Student: The target is a DUF3168 domain-containing protein from Devosia: MTEPSLALQMAIRARLVASPHVMELVEPPNIRDGGTRPEAFPSIILGSAQVETAGHYRTYRNVTVYLDLHIWGETLEATKNVGAAVSKALFGEPDVPGFDLTNGLSVERSIYMTDPSACGHGVVSLRALMGGAI

The starting design is an 81-residue minibinder: PNFDPFSDDFDAEVLAYFAVLIKNGEPEIVLARLREYFHHPSLRVRERAYSIGEIVIYWFRDEEDKAKLRALIQEGAELLQ

Modelled complex:
């Protein structure tokens, strides 16, 4: 059984690569995980995740998964344009093998800022309630 | 500058300030301010500081300073538990 945040991450990446709006802006190799600032822009980095138990169950487990997407662009505007495409691509319920997403995936917060290099840096914070058999 | 850690604008204001400090070669001030927030008596402030740290780590270029920030973020994560 895949760890819940990894399962969500893979489903999110699949959805982004399948989106024409995202593909107009971001090359597929630049949609990846990692803990370092990317060299290629624009990029979407699948970042930190947090998994919290959301309920008690005998053979079934609910967790809340929080996942951050880091968006990098050459400008703040380009970064916001990628963020809009990402939000559109993630609207609706993703198919996450092995898990039920009863209430879908929600964007909890988006922050867009200029980093010290004057490049754009966005953080799109996602939340999902994920259920699965133990 | 003093930022209201309970303001809706806190994260954005602190991030803007930290970006200027890093650009100007003063990452040690960023580390000191984050350490202060990680030890704040309010859980909400500590959670915000953790989120800020997870963003700012992408902005550090010096590997020694980055290692210090990673250690601080780990300390902050433990203080949230």
């Amino acid at each position: 059984m895949t760890e819940p945040s990894l399962a969500l991450q893979m489903a999110i990446r699949a959805r982004l690569v399948a989106s024409p709006h995202v593909m107009e802006l971001v090359e597929p190799p630049n949609i990846r995980d990692g803990g370092t600032r990317p060299e290629a822009f624009p990029s979407i980095i699948l970042g930190s995740a947090q998994v919290e138990t959301a309920g008690h169950y005998r053979t079934y487990r609910n967790v809340t998964v929080y996942l951050d997407l880091h968006i990098w662009g050459e400008t703040l505007e380009a970064t916001k344009n990628v963020g809009a495409a990402v939000s559109k691509a993630l609207f609706g319920e993703p198919d996450v093998p092995g898990f039920d997403l009863t209430n879908g995936l929600s964007v909890e917060r988006s922050i867009y800022m200029t980093d010290p290099s004057a490049c754009g840096h966005g953080v799109v914070s996602l939340r999902a309630l994920m259920g699965g058999a133990i | 500058p003093n930022f209201d850690p309970f303001s809706d604008d806190f994260d954005a204001e602190v991030l803007a300030y930290f970006a200027v400090l890093i650009k100007n070669g003063e990452p040690e001030i960023v580390l000191a301010r984050l350490r202060e927030y990680f030890h704040h008596p309010s859980l909400r402030v500590r959670e915000r500081a953790y989120s800020i740290g997870e963003i700012v780590i992408y902005w550090f270029r010096d590997e020694e300073d980055k290692a210090k920030l990673r250690a601080l973020i780990q300390e902050g994560a433990e203080l949230l538990q």

How does it sit on the target?

Tutor: All structures and binding effects here are computed; none is measured. The binder lays helices 1 and 3 across the target's strands and neighbouring loops. Helix 1 meets the target's Arg109, Met113 and Pro116. On helix 3, Glu54 hydrogen-bonds to target Ser48, Ile55 rests on target Met113 and Val123, and Tyr58 and Trp59 lie around target His121.

Student: Take that as the baseline. Binder Lys23, in helix 1, rests against target Pro116. If K23V were the only difference, would binding stay the same?

Tutor: No, predicted binding would drop sharply, and the mutant has no reliable pose. Valine may be too short to replace lysine's hydrocarbon stretch against the proline ring, and it suits helices less well.

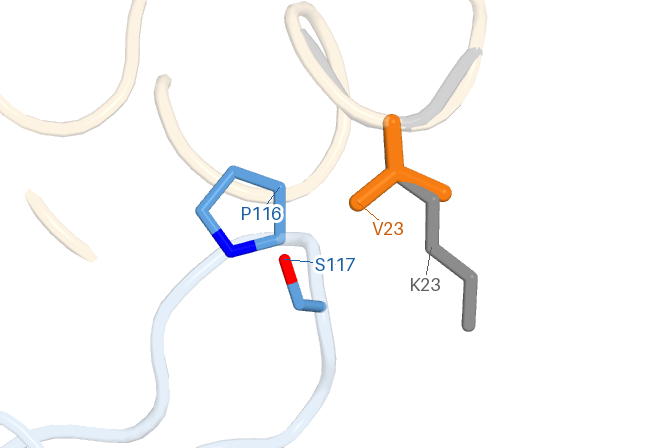
K23V overlaid on the baseline pose near target Pro116 and Ser117, with the old side chain gray, the new one orange and target residues blue. The close-ups each come from a single predicted structure, whose polar contacts are dashed; only those that persist from model to model count as bonds in the text.

Student: Binder Lys66, in helix 4, grazes target Thr36. What happens with K66R?

Tutor: Binding is predicted to improve, so this mutant becomes the baseline. Arg66 hydrogen-bonds to the backbone of target Gly35. Its longer reach and several donor groups probably suit that loop.

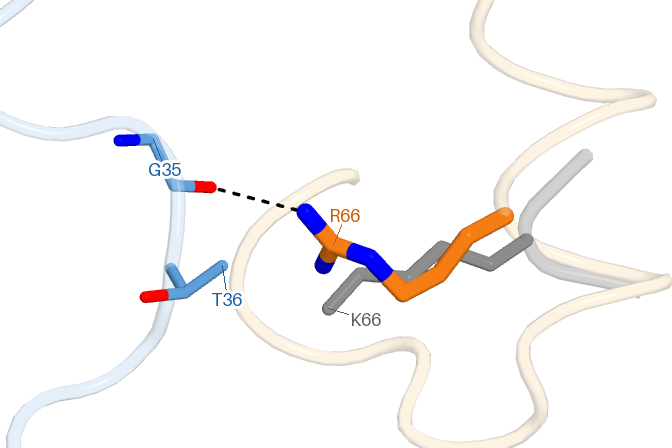
K66R beside target Gly35 and Thr36.

Student: Binder Leu15, in helix 1, lies against target Met113. Does binding rise after L15I?

Tutor: No, it falls steeply in the prediction, leaving the binder's placement uncertain. Isoleucine is just as large but branches nearer the backbone, which may spoil the fit against methionine or strain the helix.

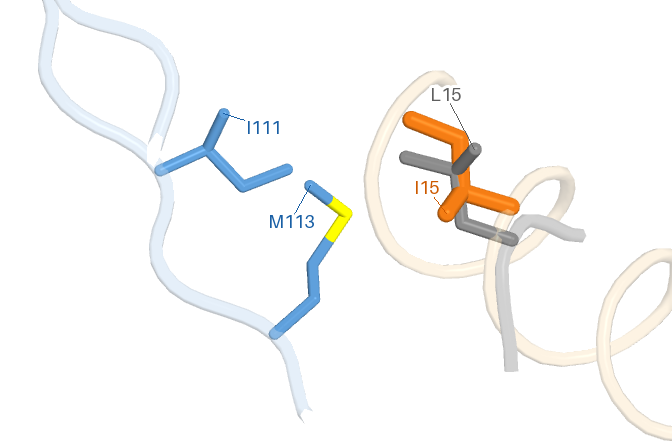
L15I beside target Ile111 and Met113.

Student: Would binding be unchanged if K23F replaced the binder lysine lying on target Pro116?

Tutor: No, it is expected to decrease greatly, and no dependable pose emerges. Aromatic rings often stack well on proline, but this one may be too bulky or rigid for the space.

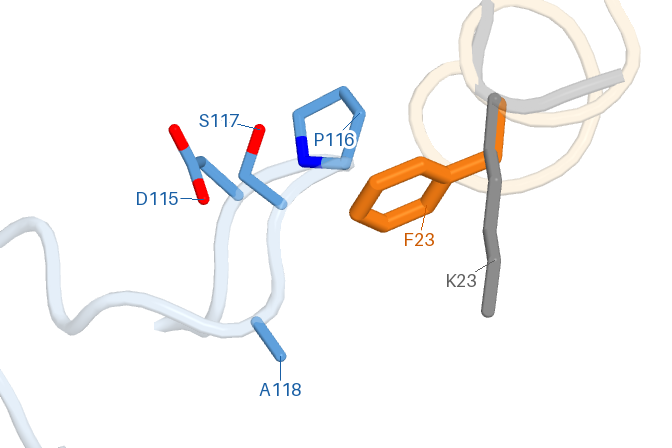
K23F overlaid on the baseline pose near target Asp115, Pro116, Ser117 and Ala118.

Student: Binder Ala12, in helix 1, has no lasting target contact. What does A12Q do?

Tutor: Predicted binding improves, and A12Q joins K66R in the baseline. Gln12 reaches target Ile111, probably adding packing that alanine is too short to supply. Binder Arg61 also stops crowding the similarly charged target Arg37, which may help.

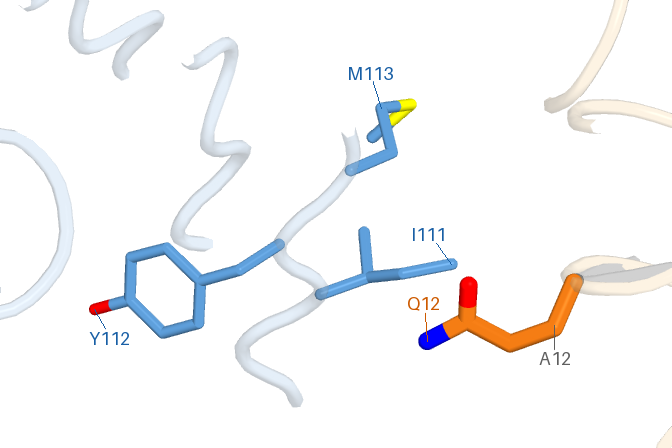
A12Q beside target Ile111, Tyr112 and Met113.

Student: Binder Tyr58, in helix 3, hydrogen-bonds to the backbone of target Gly34 and nestles against the target's Gly35, Thr36, His70 and Trp72. Does Y58H raise binding?

Tutor: No, computed binding falls a long way, with no trustworthy pose. Histidine's smaller, more polar ring probably cannot both fill this site and reach the loop backbone.

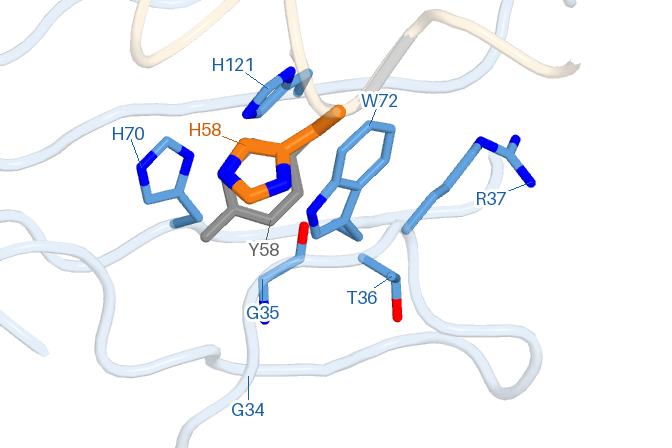
Y58H overlaid on the baseline pose near target Gly34, Gly35, Thr36, His70 and Trp72.

Student: Y58S swaps that same tyrosine for another residue with a hydroxyl. Would binding hold level?

Tutor: No, it would be far weaker by prediction, and the mutant cannot be placed with confidence. A hydroxyl alone seems insufficient without the ring that positions it and supplies the packing.

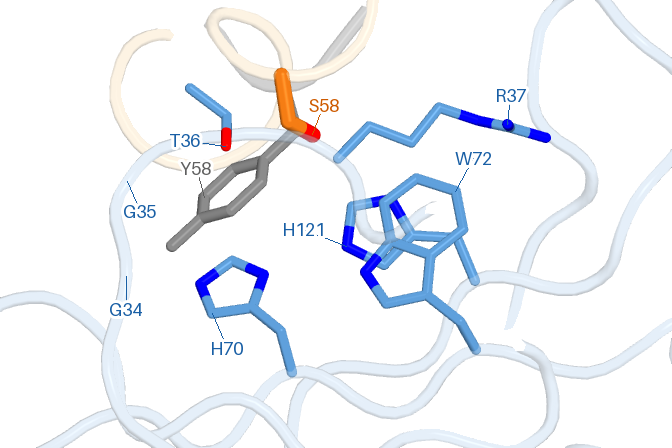
Y58S overlaid on the baseline pose near target Gly34, Gly35, Thr36, His70 and Trp72.

Student: What happens when K23G removes the binder side chain resting on target Pro116?

Tutor: Modelled binding deteriorates severely, and the pose is unresolved. Glycine offers the proline no side chain to lean on, and its flexibility may loosen helix 1.

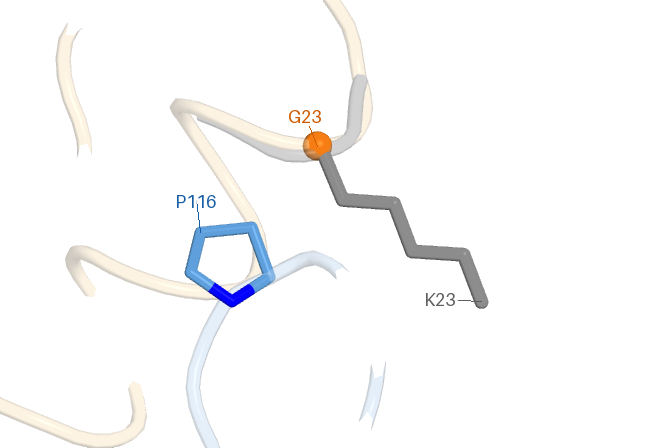
K23G overlaid on the baseline pose near target Pro116.

Student: Binder Asp11, in helix 1, forms a salt bridge with target Arg109. Does binding rise after D11V?

Tutor: No, the prediction is about flat, so the baseline keeps Asp11. Val11 loses the bridge and only brushes target Ile111, while binder Arg61 again approaches target Arg37. The bridge may bring little net benefit, as is common when water competes for charged groups.

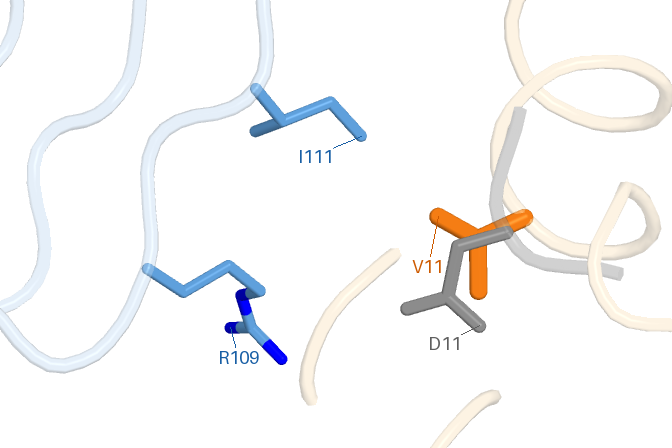
D11V beside target Arg109 and Ile111.

Student: Binder Ser42 sits in a loop, with no regular target contact. With S42D alone, would binding remain the same?

Tutor: Yes, predicted binding would be about the same, and the baseline stands. Asp42 also stays clear of the target, so its charge presumably finds no partner there.

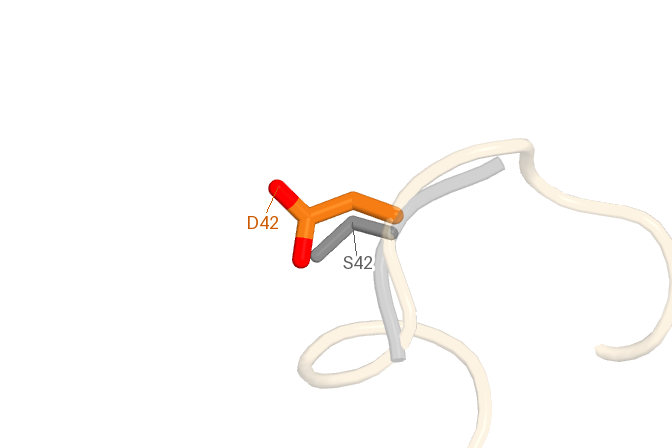
S42D, with no target residue near enough to draw.

Student: Binder Gln12 now lies against target Ile111. What happens with Q12D?

Tutor: Binding is expected to weaken, so Gln12 stays. Asp12 only skims Ile111. A shorter, charged side chain is probably a poorer match for that nonpolar surface.

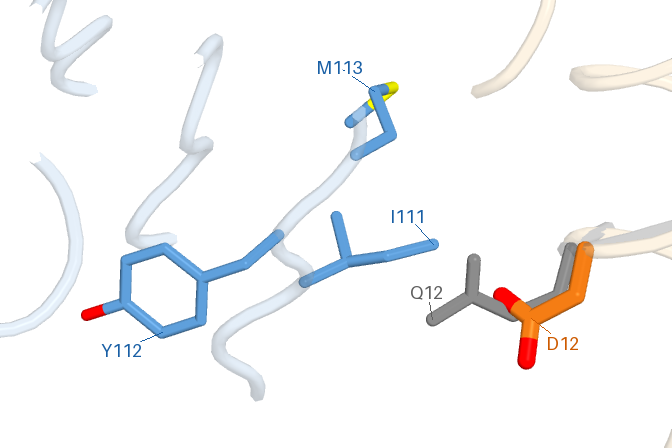
Q12D beside target Ile111, Tyr112 and Met113.

Student: Binder Phe60, in the loop after helix 3, makes no sustained target contact. Does F60I increase binding?

Tutor: Yes, predicted binding rises, and F60I enters the baseline. Ile60 does not engage the target either, and binder Arg61 moves back near the positive target Arg37, so the contacts do not explain the gain. A change in the binder's own packing beside Trp59 is one possibility.

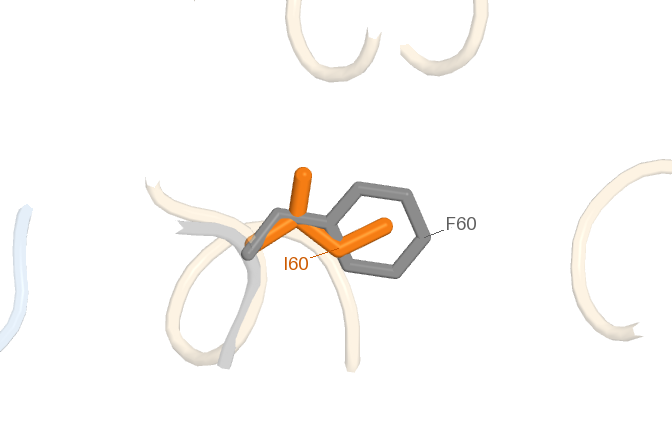
F60I, with no target residue near enough to draw.

Student: Binder Ile73, in helix 4, has no consistent contact with the target. Would I73L leave binding as it is?

Tutor: Yes, roughly so in the prediction, and it is not carried forward. Leu73 likewise stays off the target. Binder Tyr50 loses its packing against target Gln50, apparently at little cost.

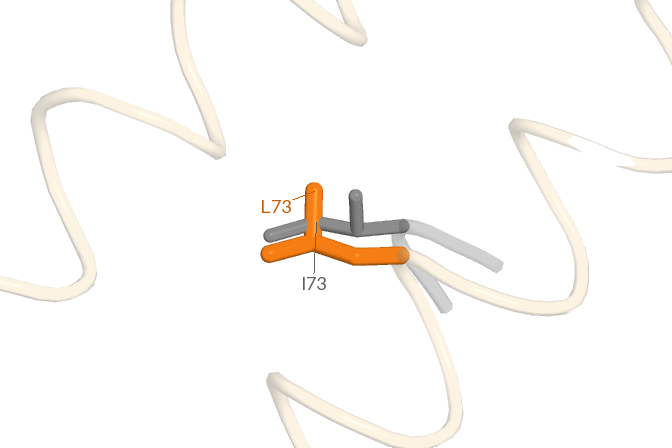
I73L, with no target residue near enough to draw.

Student: Binder Asn24, in helix 1, lacks a stable target contact. What does N24D do?

Tutor: Computed binding stays about level, and the baseline keeps Asn24. Asp24 gains no contact, which may explain why this position tolerates a change right next to the sensitive Lys23.

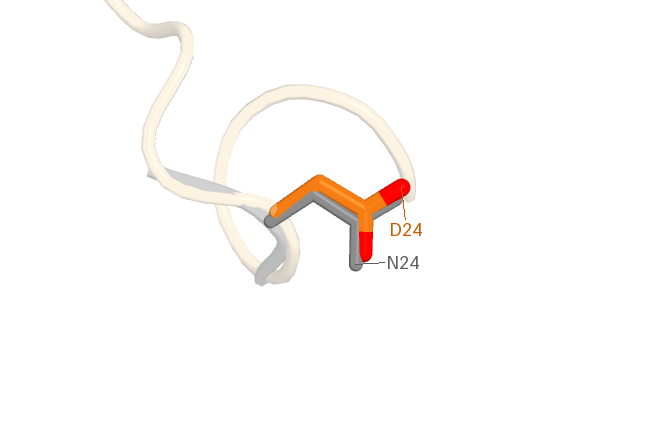
N24D, with no target residue near enough to draw.

Student: In the baseline, binder Tyr50 on helix 3 leans on target Gln50. Does binding rise after Y50F?

Tutor: No, it is predicted to stay about flat, so Tyr50 remains. Phe50 keeps the Gln50 contact, suggesting that the hydroxyl is dispensable here. Binder Tyr58 loses a contact with target Ile45, without evident penalty.

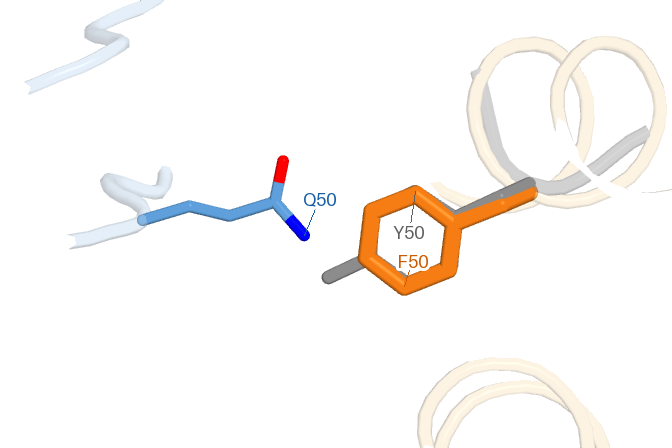
Y50F beside target Gln50.

Student: Binder Ser51, in helix 3, currently hydrogen-bonds to target Arg109. If S51Q were the only change, would binding be the same?

Tutor: Yes, modelled binding would be much the same, and Ser51 is retained. Gln51 makes only glancing contact with Arg109. As with D11V, losing one polar link to this arginine seems to matter little.

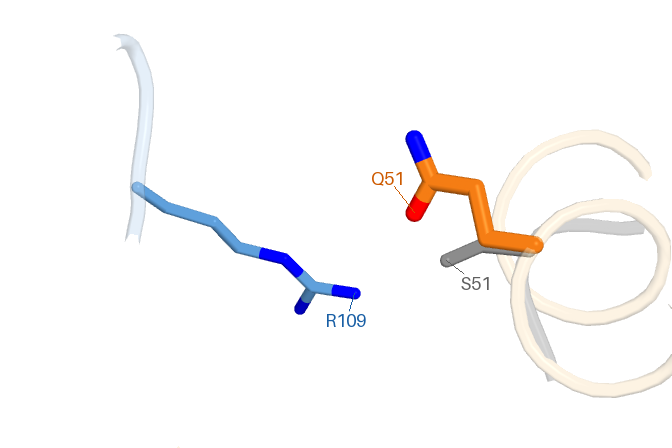
S51Q beside target Arg109.

Student: What happens when Q12Y replaces the binder glutamine resting on target Ile111?

Tutor: Predicted binding deteriorates, so the baseline is unchanged. Tyr12 merely grazes target Ile111 and Tyr112. Binder Arg48 comes near the like charge of target Arg109, and target His121 packs against binder Tyr58 instead of Trp59. The large ring may fit poorly and shift the interface.

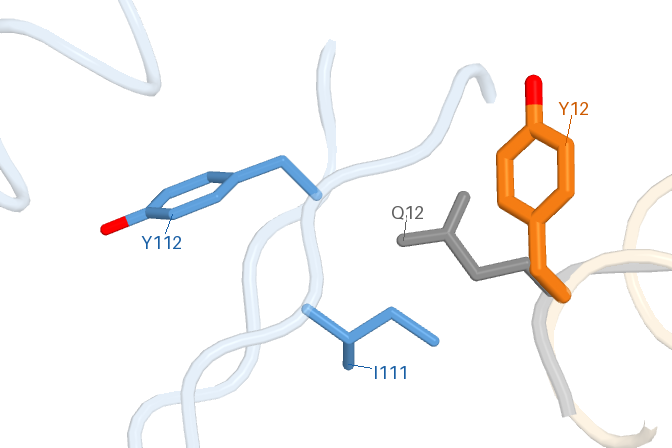
Q12Y beside target Ile111 and Tyr112.

Student: Binder Lys23 still lies against target Pro116. Does binding rise after K23I?

Tutor: No, it is predicted to fall drastically, with no credible pose. Valine, phenylalanine, glycine and isoleucine all fare badly here, so a nonpolar replacement is apparently not enough. Lysine's flexible length, helix preference or charge could each matter, and these mutants do not separate them.

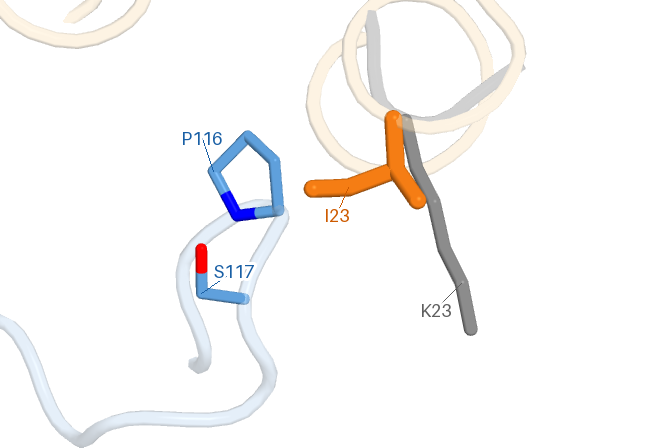
K23I overlaid on the baseline pose near target Pro116 and Ser117.

Student: Which design comes out best overall?

Tutor: The one carrying K66R, A12Q and F60I. It is predicted to bind far better than the start, with a confidently modelled interface: PNFDPFSDDFDQEVLAYFAVLIKNGEPEIVLARLREYFHHPSLRVRERAYSIGEIVIYWIRDEEDRAKLRALIQEGAELLQ

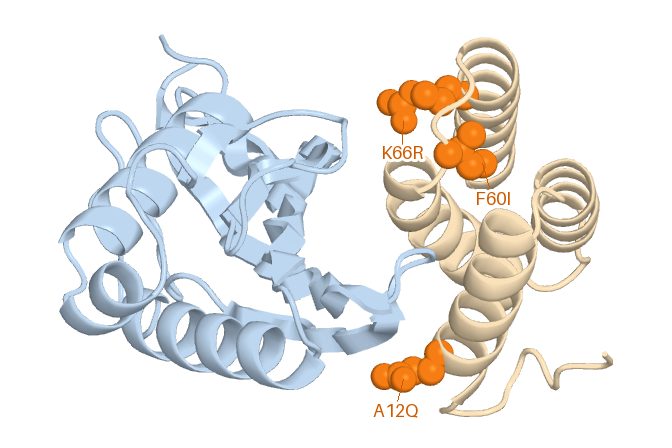
The whole final complex, with the target pale blue, the binder pale orange and the side chains that differ from the start as orange spheres.

Student: What does this target want from a binder?

Tutor: The predictions favor closely fitted packing over the target's strands, together with hydrogen bonds to the backbone of its Gly34 and Gly35. On binder helix 1, they favor leucine at 15 against target Met113, a long, flexible lysine at 23 against target Pro116, and a neutral, medium-length glutamine at 12 against target Ile111. Further along the binder, they favor tyrosine at 58, whose ring packs against target His70 and Trp72, arginine at 66 to reach target Gly35, and isoleucine over phenylalanine at 60, for reasons that remain unclear.

The binder's Ala19, Ile22, Glu54, Ile55 and Trp59 also line the modelled interface, but no mutant tests them. Its two polar links to target Arg109 each look dispensable when changed singly, and the mutations tried at binder positions 24, 42, 50 and 73 make little difference.

The predictions argue against shrinking binder Tyr58, putting isoleucine at 15, exchanging Lys23 for glycine or a branched or aromatic nonpolar residue, and placing a short acid or a large ring at 12.